Researcher: The target is a bacterial protein with a HicB-like antitoxin domain. Its site combines beta strands with neighbouring helices and loops, and the binder is an antibody Fv, numbered sequentially along each chain.

Target: MLYPVHIEPGDATHAHGITVPDFPGCFSAADDWSEIPGKVQEVAEAHFADGEPMPGPSDLQRWVESRQYEGGFWLLVDIDRSRGSID

Starting design: VH: EVQLVQSGAEVKKPGASVKVSCKASGYTFTDYDMHWVRQAPGQGLEWIGGIRPEHRMLYYRRKFQGRVTMTADTSTSTVYMELSSLRSEDTAVYYCARIVILRRGDTDKDDYWGQGTLVTVSS VL: DVQVTQSPSSLSASVGDRVTITCRSSQSVNSGKNNNSLSWYLHKPGKAPQLLIYDISNRASGVPDRFSGSGSGTDFTLTISSLQPEDFATYYCLQIYGPILTFGQGTKVEIK

Structure prediction before any mutation:
Amino acid sequence: MLYPVHIEPGDATHAHGITVPDFPGCFSAADDWSEIPGKVQEVAEAHFADGEPMPGPSDLQRWVESRQYEGGFWLLVDIDRSRGSID
Amino acid sequence: EVQLVQSGAEVKKPGASVKVSCKASGYTFTDYDMHWVRQAPGQGLEWIGGIRPEHRMLYYRRKFQGRVTMTADTSTSTVYMELSSLRSEDTAVYYCARIVILRRGDTDKDDYWGQGTLVTVSS
Amino acid sequence: DVQVTQSPSSLSASVGDRVTITCRSSQSVNSGKNNNSLSWYLHKPGKAPQLLIYDISNRASGVPDRFSGSGSGTDFTLTISSLQPEDFATYYCLQIYGPILTFGQGTKVEIK
């Protein structure tokens, strides 16, 4: 399912900051743009590792006007809610 | 040899939707993003959004969020762009493109563009 | 949002002239980071856009030596050292910044 993901762009000395708003307190980072989908999946799995149900995705429109997320970029990233596909 | 082949021209009424296809060949379909770019008559090039096939990652220009949907089918190596709630200003030639992006490990330094699909929106 | 502005919007030139087109972005370009790069395209009616220059100064395959790109930060230049009959077209700069692609508004190069 596609989730809205906020990216705070990094630079030469900082990783890209990754936030998944539908998962309160769920943050990650990536050094390379190409790593973002994998880092999002990894952090989602870790955040719900104790078996709490993963919330469904919200519409991106809910977040685009938020002052908390001014700047950066918005992506829609697939998060596999099934844990059986890891291998 | 990389090729992007688009579906044929469309004529639509205001308020309708259009779905344009882009069939890719000659490369590993899931390794590269596909972008959509349009040009309205008398206007410049305008980026609409992009997709990492299948539905790994999507990103839309803010102007089109809520009206555009991009999908991919890896079994046919085809990307689709659907634009809803059409207006006369959506009349344009629509291109799919694989744009050269510098990433660590990338060796392909070339762009590839589809032939374009004319979408006409008229009452 | 990233803003990209080209100058001039159009120009008239003769075969053999040196032509300079400029591109300014609201977002600084640092090649090789955040997919942050600047490219130049040639576009003729009825044809798909053609890549000329990628990542500020690299010629795409088959592009003649008369085309060169330069610049840094927010200011970039495409130079055609000796204009040829086939070079009358519209030229676009494109900034790639993360997932975002932003085209300049275009510069039409016309025969004088």

How do they meet?

Modeller: Every structure and binding verdict here comes from a prediction, not a measurement. In CDR-H2, heavy-chain Arg56 and Leu58 form backbone hydrogen bonds with target Asp78 and Leu76, along a strand. Light-chain CDR-L1 and CDR-L3 gather around the target's aromatic Trp33 and Phe73.

Researcher: Could light-chain tyrosine 97 to histidine and proline 99 to glutamine give a tighter hold?

Modeller: No, the predicted hold is looser. In the starting design, both CDR-L3 residues lie against target Phe73, and the proline also meets target Trp33 and Leu75. The variant has no reliable placement, so I can only infer that these polar replacements suit that greasy patch poorly.

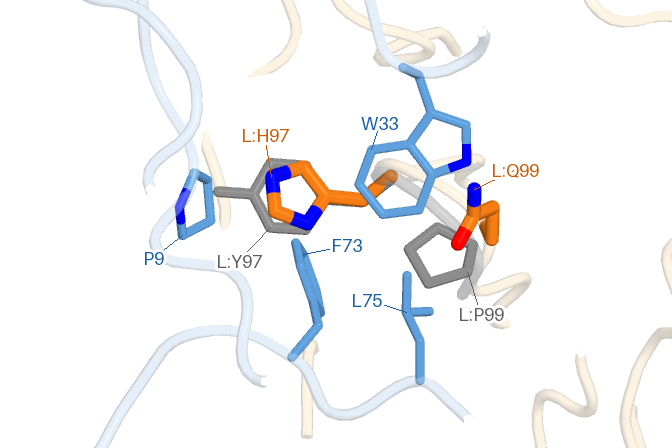
Light-chain tyrosine 97 to histidine and proline 99 to glutamine on the earlier pose, with old side chains gray, new ones orange, and target residues including Trp33 and Phe73 blue. Dashes in these pictures mark polar contacts in a single prediction; the text goes by what most predictions agree on, which may be fewer bonds.

Researcher: How would heavy-chain arginine 56 to methionine and methionine 57 to phenylalanine change the interaction?

Modeller: They are expected to weaken it. The arginine bonds through its backbone to target Asp78, while the original methionine rests on target Pro37 and Val77. A rigid ring may fit there less easily than a flexible chain, but the new arrangement is uncertain.

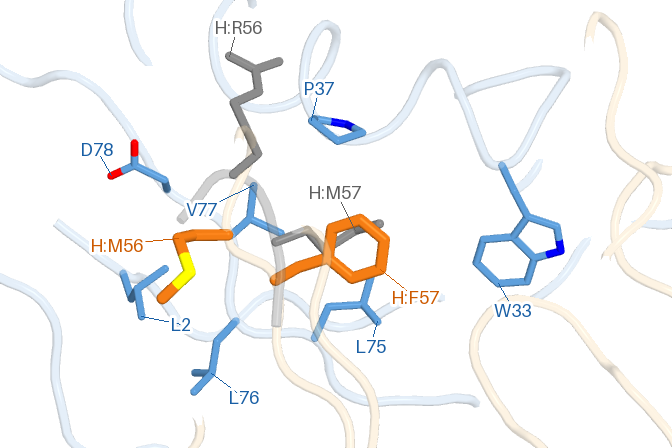
Heavy-chain arginine 56 to methionine and methionine 57 to phenylalanine, with target Pro37, Val77 and Asp78.

Researcher: With heavy-chain methionine 57 to glutamate and light-chain tyrosine 97 to arginine, is binding tightened or loosened?

Modeller: Loosened, by the look of the prediction, which leaves the docking unresolved. Both substitutions put charge where the binder met nonpolar surface, at target Pro37, Val77 and Phe73, and burying charge is usually costly.

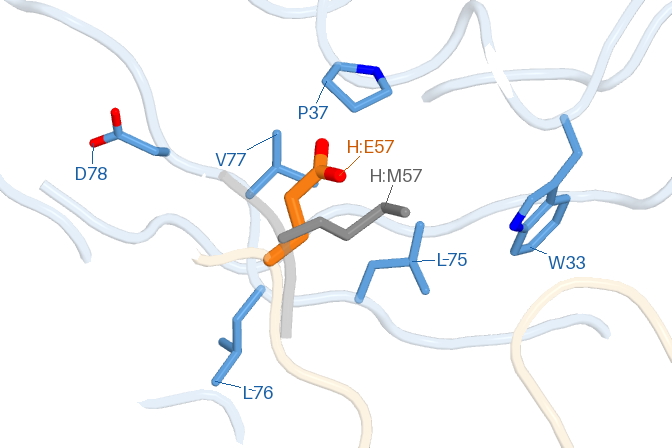
Heavy-chain methionine 57 to glutamate on the earlier pose, with target Pro37 and Val77.

Researcher: Evaluate the effect of light-chain tyrosine 97 to valine and glycine 98 to lysine on affinity.

Modeller: Computed affinity decreases. Valine has less reach than the tyrosine that met target Phe73, and lysine may crowd a spot where glycine only grazed target Trp33. Without a dependable pose, both ideas are tentative.

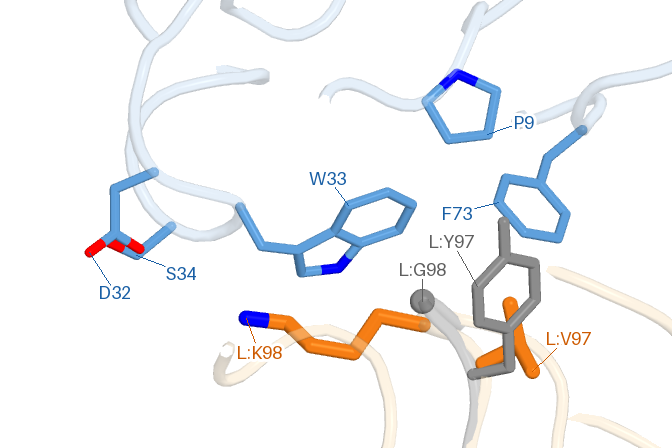
Light-chain tyrosine 97 to valine and glycine 98 to lysine on the earlier pose, with target Trp33 and Phe73.

Researcher: What verdict would you give heavy-chain arginine 103 to tyrosine with light-chain tyrosine 97 to threonine?

Modeller: Neutral; predicted binding is about flat, so neither is kept. In CDR-H3, the arginine only skimmed target Ser34, whereas the tyrosine lies against it and target Trp33. However, the threonine hardly reaches target Phe73, and light-chain Pro99 leaves target Leu75. Gain and loss may cancel.

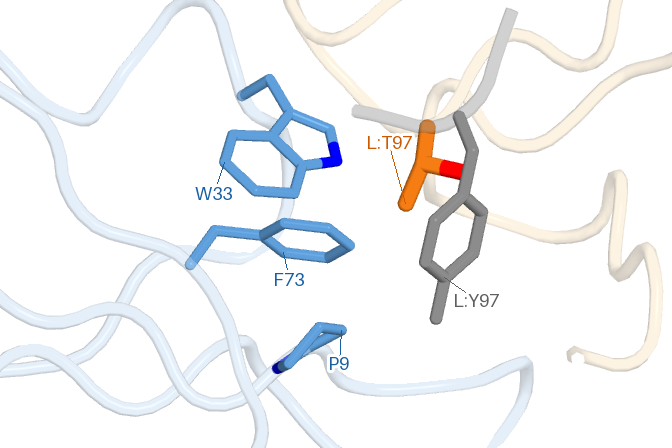
Light-chain tyrosine 97 to threonine, with target Pro9, Trp33 and Phe73.

Researcher: Could heavy-chain methionine 57 to valine and leucine 58 to tyrosine tighten the hold?

Modeller: No, the modelled hold loosens, and the binder's position becomes uncertain. The leucine sat against target Leu2 while bonding to the backbone of target Leu76. Tyrosine may be too bulky there, or valine may be a poor substitute for methionine beside target Pro37.

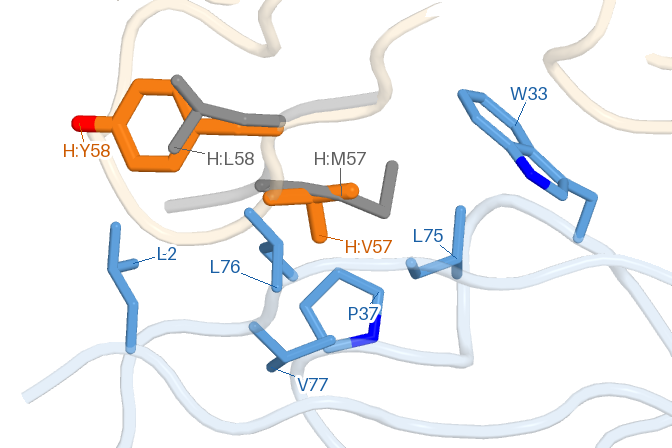
Heavy-chain methionine 57 to valine and leucine 58 to tyrosine, with target Leu2, Pro37 and Leu76.

Researcher: How would heavy-chain leucine 58 to histidine and light-chain glycine 98 to threonine alter the interaction?

Modeller: They would weaken it, according to the prediction. Histidine is probably a poorer partner than leucine for target Leu2, and threonine could restrict a loop that passes target Trp33. No trustworthy structure settles which matters.

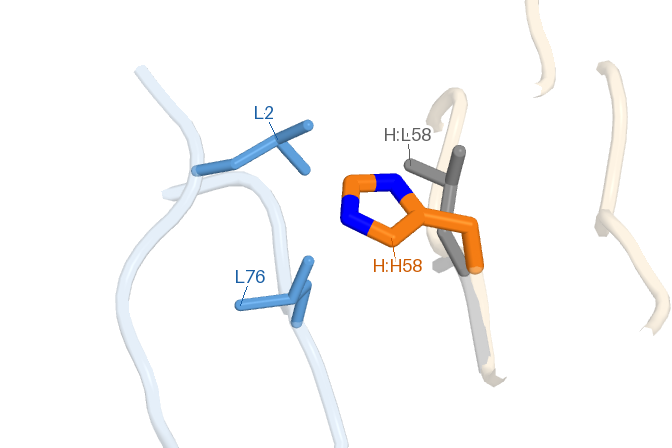
Heavy-chain leucine 58 to histidine on the earlier pose, with target Leu2 and Leu76.

Researcher: Do light-chain asparagine 34 to tyrosine and tyrosine 97 to methionine tighten or loosen binding?

Modeller: Seemingly neither, as modelled, so the starting design remains the current lead. The asparagine brushed target His16, while its replacement leans on target Asp32. Methionine keeps contact with target Phe73 and adds target Pro9, but light-chain Pro99 loses target Leu75, perhaps offsetting those additions.

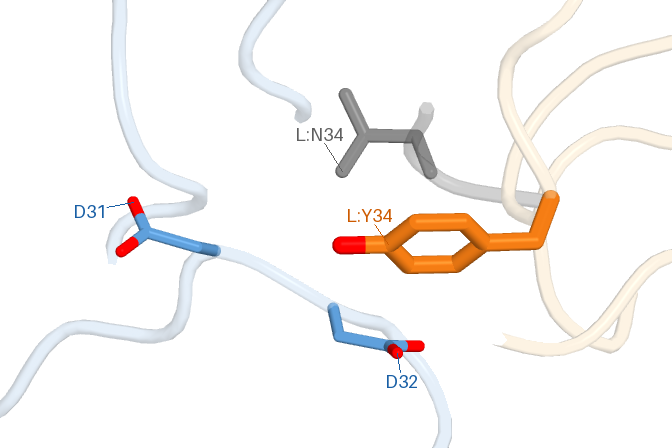
Light-chain asparagine 34 to tyrosine, with the old binder laid onto the new pose beside target Asp31 and Asp32.

Researcher: Evaluate heavy-chain histidine 55 to arginine and leucine 58 to arginine.

Modeller: Predicted affinity decreases. The histidine made only glancing contact with target Leu2 and Asp78, whereas the leucine nestled against target Leu2. Charge plausibly disrupts that hydrophobic pairing, though the variant cannot be placed reliably.

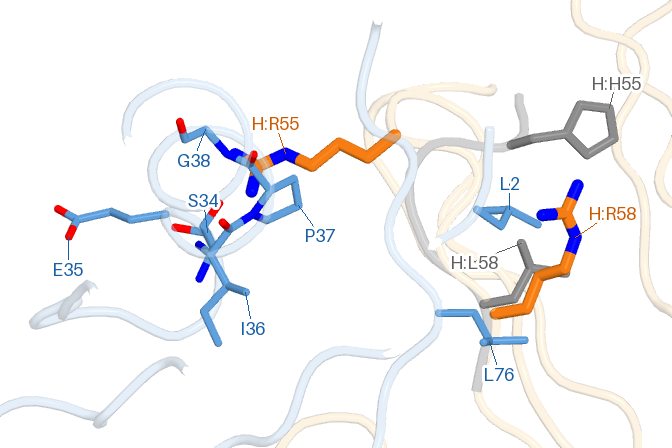
Heavy-chain histidine 55 and leucine 58 to arginine on the earlier pose, with target Leu2, Pro37 and Leu76.

Researcher: What is your verdict on heavy-chain methionine 57 to valine with light-chain lysine 33 to glutamate?

Modeller: Unfavourable; computed binding goes down, with no settled pose. The lysine touched target Asp11 and hydrogen-bonded to its backbone, so glutamate might be repelled. Valine also shortens the side chain facing target Pro37 and Val77.

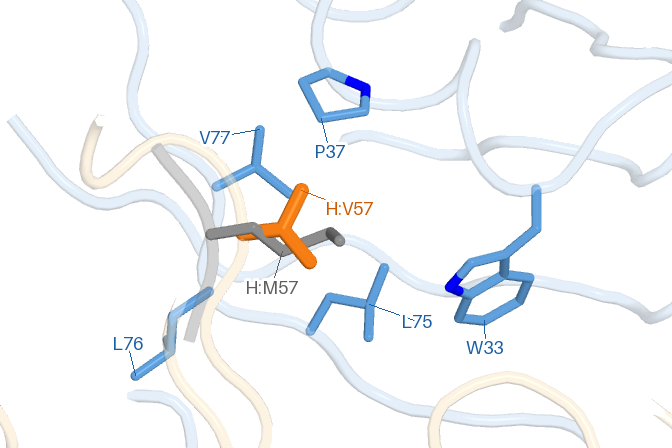
Heavy-chain methionine 57 to valine on the earlier pose, with target Pro37 and Val77.

Researcher: Could heavy-chain histidine 55 to leucine and light-chain asparagine 35 to isoleucine give a firmer hold?

Modeller: No, the predicted hold stays similar, and neither is kept. The leucine reaches target Pro37, and the isoleucine adds target Pro9, His16 and Phe73 to the asparagine's contact with target Trp33. Heavy-chain Arg56 gains a salt bridge to target Asp78, and heavy-chain Met57 meets target Leu75. These extra contacts leave the flat result unexplained.

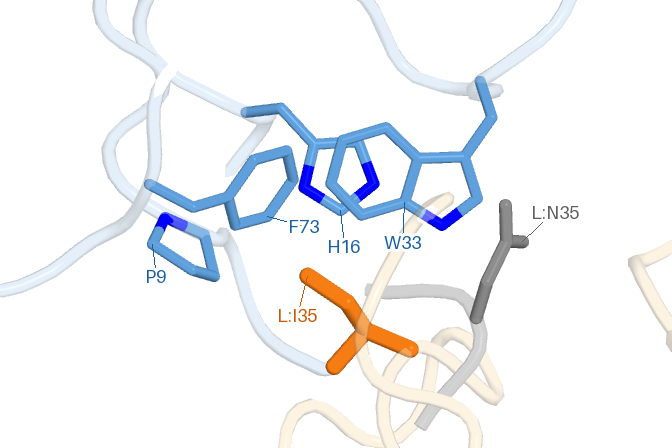
Light-chain asparagine 35 to isoleucine, with the old binder laid onto the new pose beside target Pro9, His16, Trp33 and Phe73.

Researcher: How would heavy-chain arginine 52 to leucine and leucine 58 to isoleucine change the interaction?

Modeller: They are predicted to strengthen it, and this variant becomes the current lead. Heavy-chain position 52 has no lasting target contact either way. Isoleucine retains the contact with target Leu2 and the backbone bond to target Leu76, while heavy-chain Met57 exchanges target Val77 for Leu75. The contacts explain little; beta-branched isoleucine may favour a strand conformation, but neither substitution is isolated.

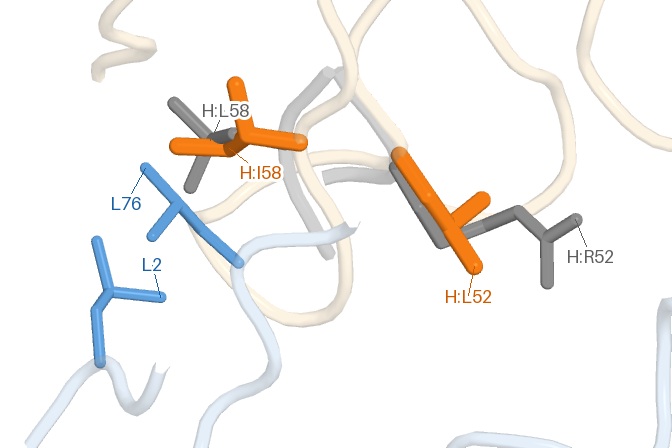
Heavy-chain arginine 52 to leucine and leucine 58 to isoleucine, with target Leu2 and Leu76.

Researcher: With heavy-chain arginine 56 to phenylalanine and methionine 57 to valine, is binding tighter or looser than in the current lead?

Modeller: Looser, by the look of the model. Valine keeps methionine's partners, target Pro37 and Leu75, and adds target Val77. Phenylalanine touches target Asp78 without the former backbone bond, and heavy-chain Ile58 leaves target Leu2, suggesting that the strand pairing suffers.

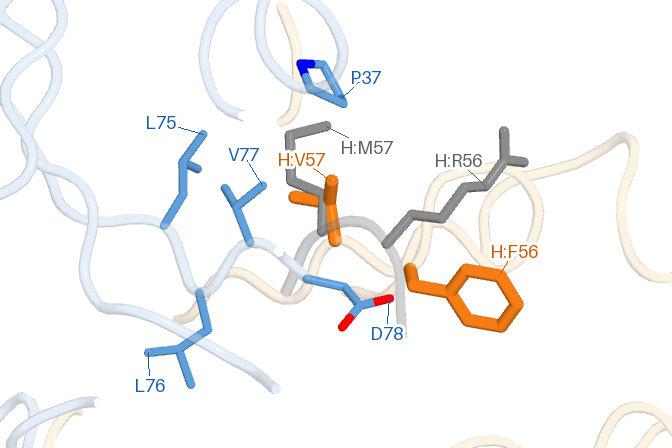
Heavy-chain arginine 56 to phenylalanine and methionine 57 to valine, with target Pro37, Leu75 and Asp78.

Researcher: Evaluate heavy-chain arginine 56 to serine with light-chain asparagine 34 to proline.

Modeller: Expected affinity decreases. Serine touches target Asp78 but loses the backbone bond. In the current lead, the asparagine hydrogen-bonds with target His16 and Trp33, whereas proline merely grazes target Asp32 and Trp33. Either loss could contribute.

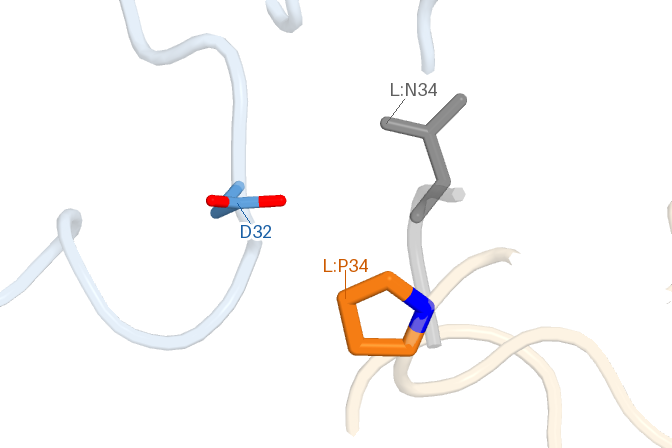
Light-chain asparagine 34 to proline, with the old binder laid onto the new pose beside target Asp32.

Researcher: What verdict would you give heavy-chain isoleucine 58 to valine and tyrosine 59 to leucine?

Modeller: Unfavourable; modelled binding goes down. Leucine meets target Leu75 as the tyrosine did. Valine preserves the backbone bond to target Leu76 but no longer reaches target Leu2, so side-chain length may matter here.

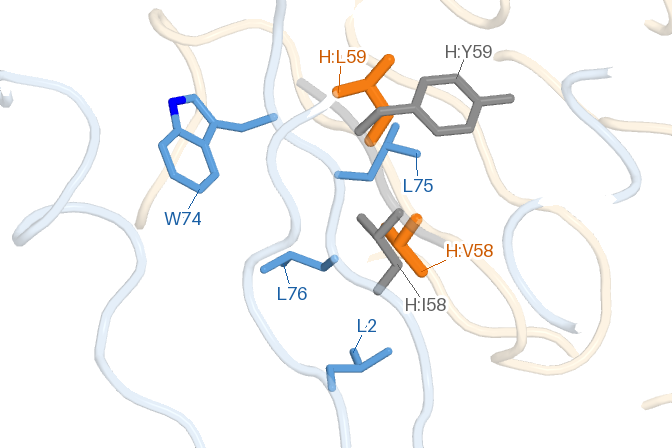
Heavy-chain isoleucine 58 to valine and tyrosine 59 to leucine, with target Leu2, Leu75 and Leu76.

Researcher: Could light-chain asparagine 35 to tyrosine and proline 99 to tyrosine give a tighter hold?

Modeller: Yes, a tighter hold is predicted, and both join the current lead. Light-chain Tyr35 keeps the contact with target Trp33 and adds target Ser34. Light-chain Tyr99 covers target Trp33 and Leu75 as proline did, and also hydrogen-bonds to that tryptophan's backbone. A ring with a hydroxyl seems well suited to this mixed surface. Elsewhere, heavy-chain Ile58 settles against target Leu76 and light-chain Tyr97 against target Trp33, while heavy-chain Met57 leaves target Leu75.

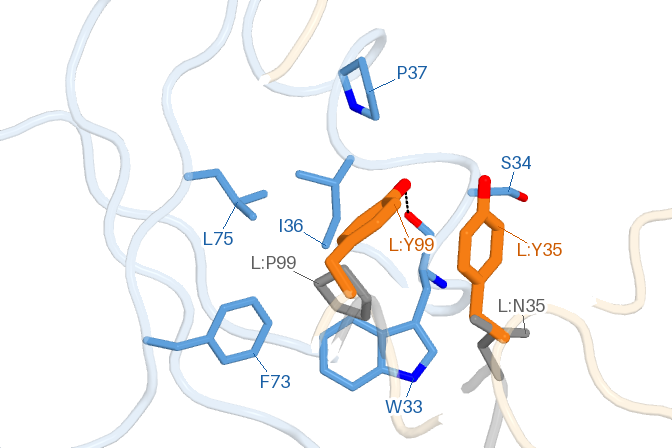
Light-chain asparagine 35 and proline 99 to tyrosine, with target Trp33, Ser34 and Leu75.

Researcher: How would light-chain asparagine 30 to aspartate and tyrosine 97 to tryptophan change the interaction?

Modeller: They would strengthen it in the prediction, so both are carried forward. Light-chain position 30 makes no persistent target contact before or after. Tryptophan lies against target Pro9 and Trp33, as tyrosine did. Its larger ring may cover them better, though the aspartate could contribute indirectly.

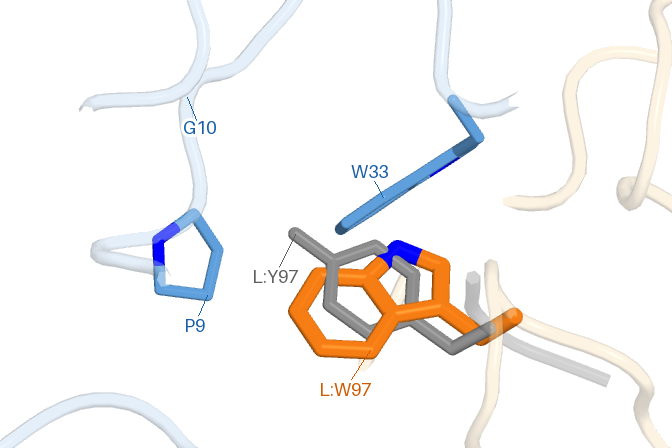
Light-chain tyrosine 97 to tryptophan, with target Pro9, Gly10 and Trp33.

Researcher: Which design ranks highest overall?

Modeller: That last variant, whose predicted binding is far better than the starting design's and whose interface is modelled with confidence. It carries heavy-chain Leu52 and Ile58 with light-chain Asp30, Tyr35, Trp97 and Tyr99.

Final design: VH: EVQLVQSGAEVKKPGASVKVSCKASGYTFTDYDMHWVRQAPGQGLEWIGGILPEHRMIYYRRKFQGRVTMTADTSTSTVYMELSSLRSEDTAVYYCARIVILRRGDTDKDDYWGQGTLVTVSS VL: DVQVTQSPSSLSASVGDRVTITCRSSQSVDSGKNYNSLSWYLHKPGKAPQLLIYDISNRASGVPDRFSGSGSGTDFTLTISSLQPEDFATYYCLQIWGYILTFGQGTKVEIK

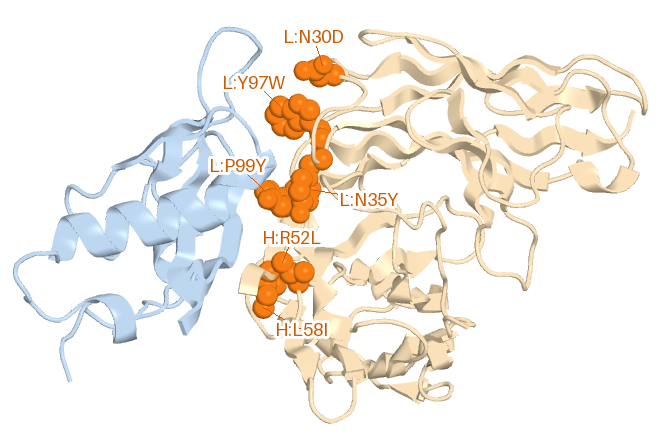
The whole final complex, with the target pale blue, the binder pale orange and side chains that differ from the start as orange spheres.

Researcher: What does this target want from a binder?

Modeller: The predictions favour backbone pairing along its strand and aromatic cover around target Trp33. Heavy-chain Arg56 and Ile58 bond to the backbone of target Asp78 and Leu76, with an aliphatic side chain at heavy-chain 58 long enough to reach target Leu2. Flexible heavy-chain Met57 meets target Pro37, and heavy-chain Tyr59 meets target Leu75.

Light-chain Tyr35, Trp97 and Tyr99 supply the rings around target Trp33. Hydrophobic light-chain Ile100 rests on target Phe73, while polar light-chain Asn34 hydrogen-bonds to target Asp32 and Ser34.

Because substitutions came in pairs, advice on single positions is inference. Still, the predictions disfavour replacing heavy-chain Arg56 or Met57, enlarging light-chain Gly98, placing charge against the hydrophobic patches, or giving heavy-chain 58 an aromatic or shorter side chain. Extra contacts alone do not ensure better predicted binding.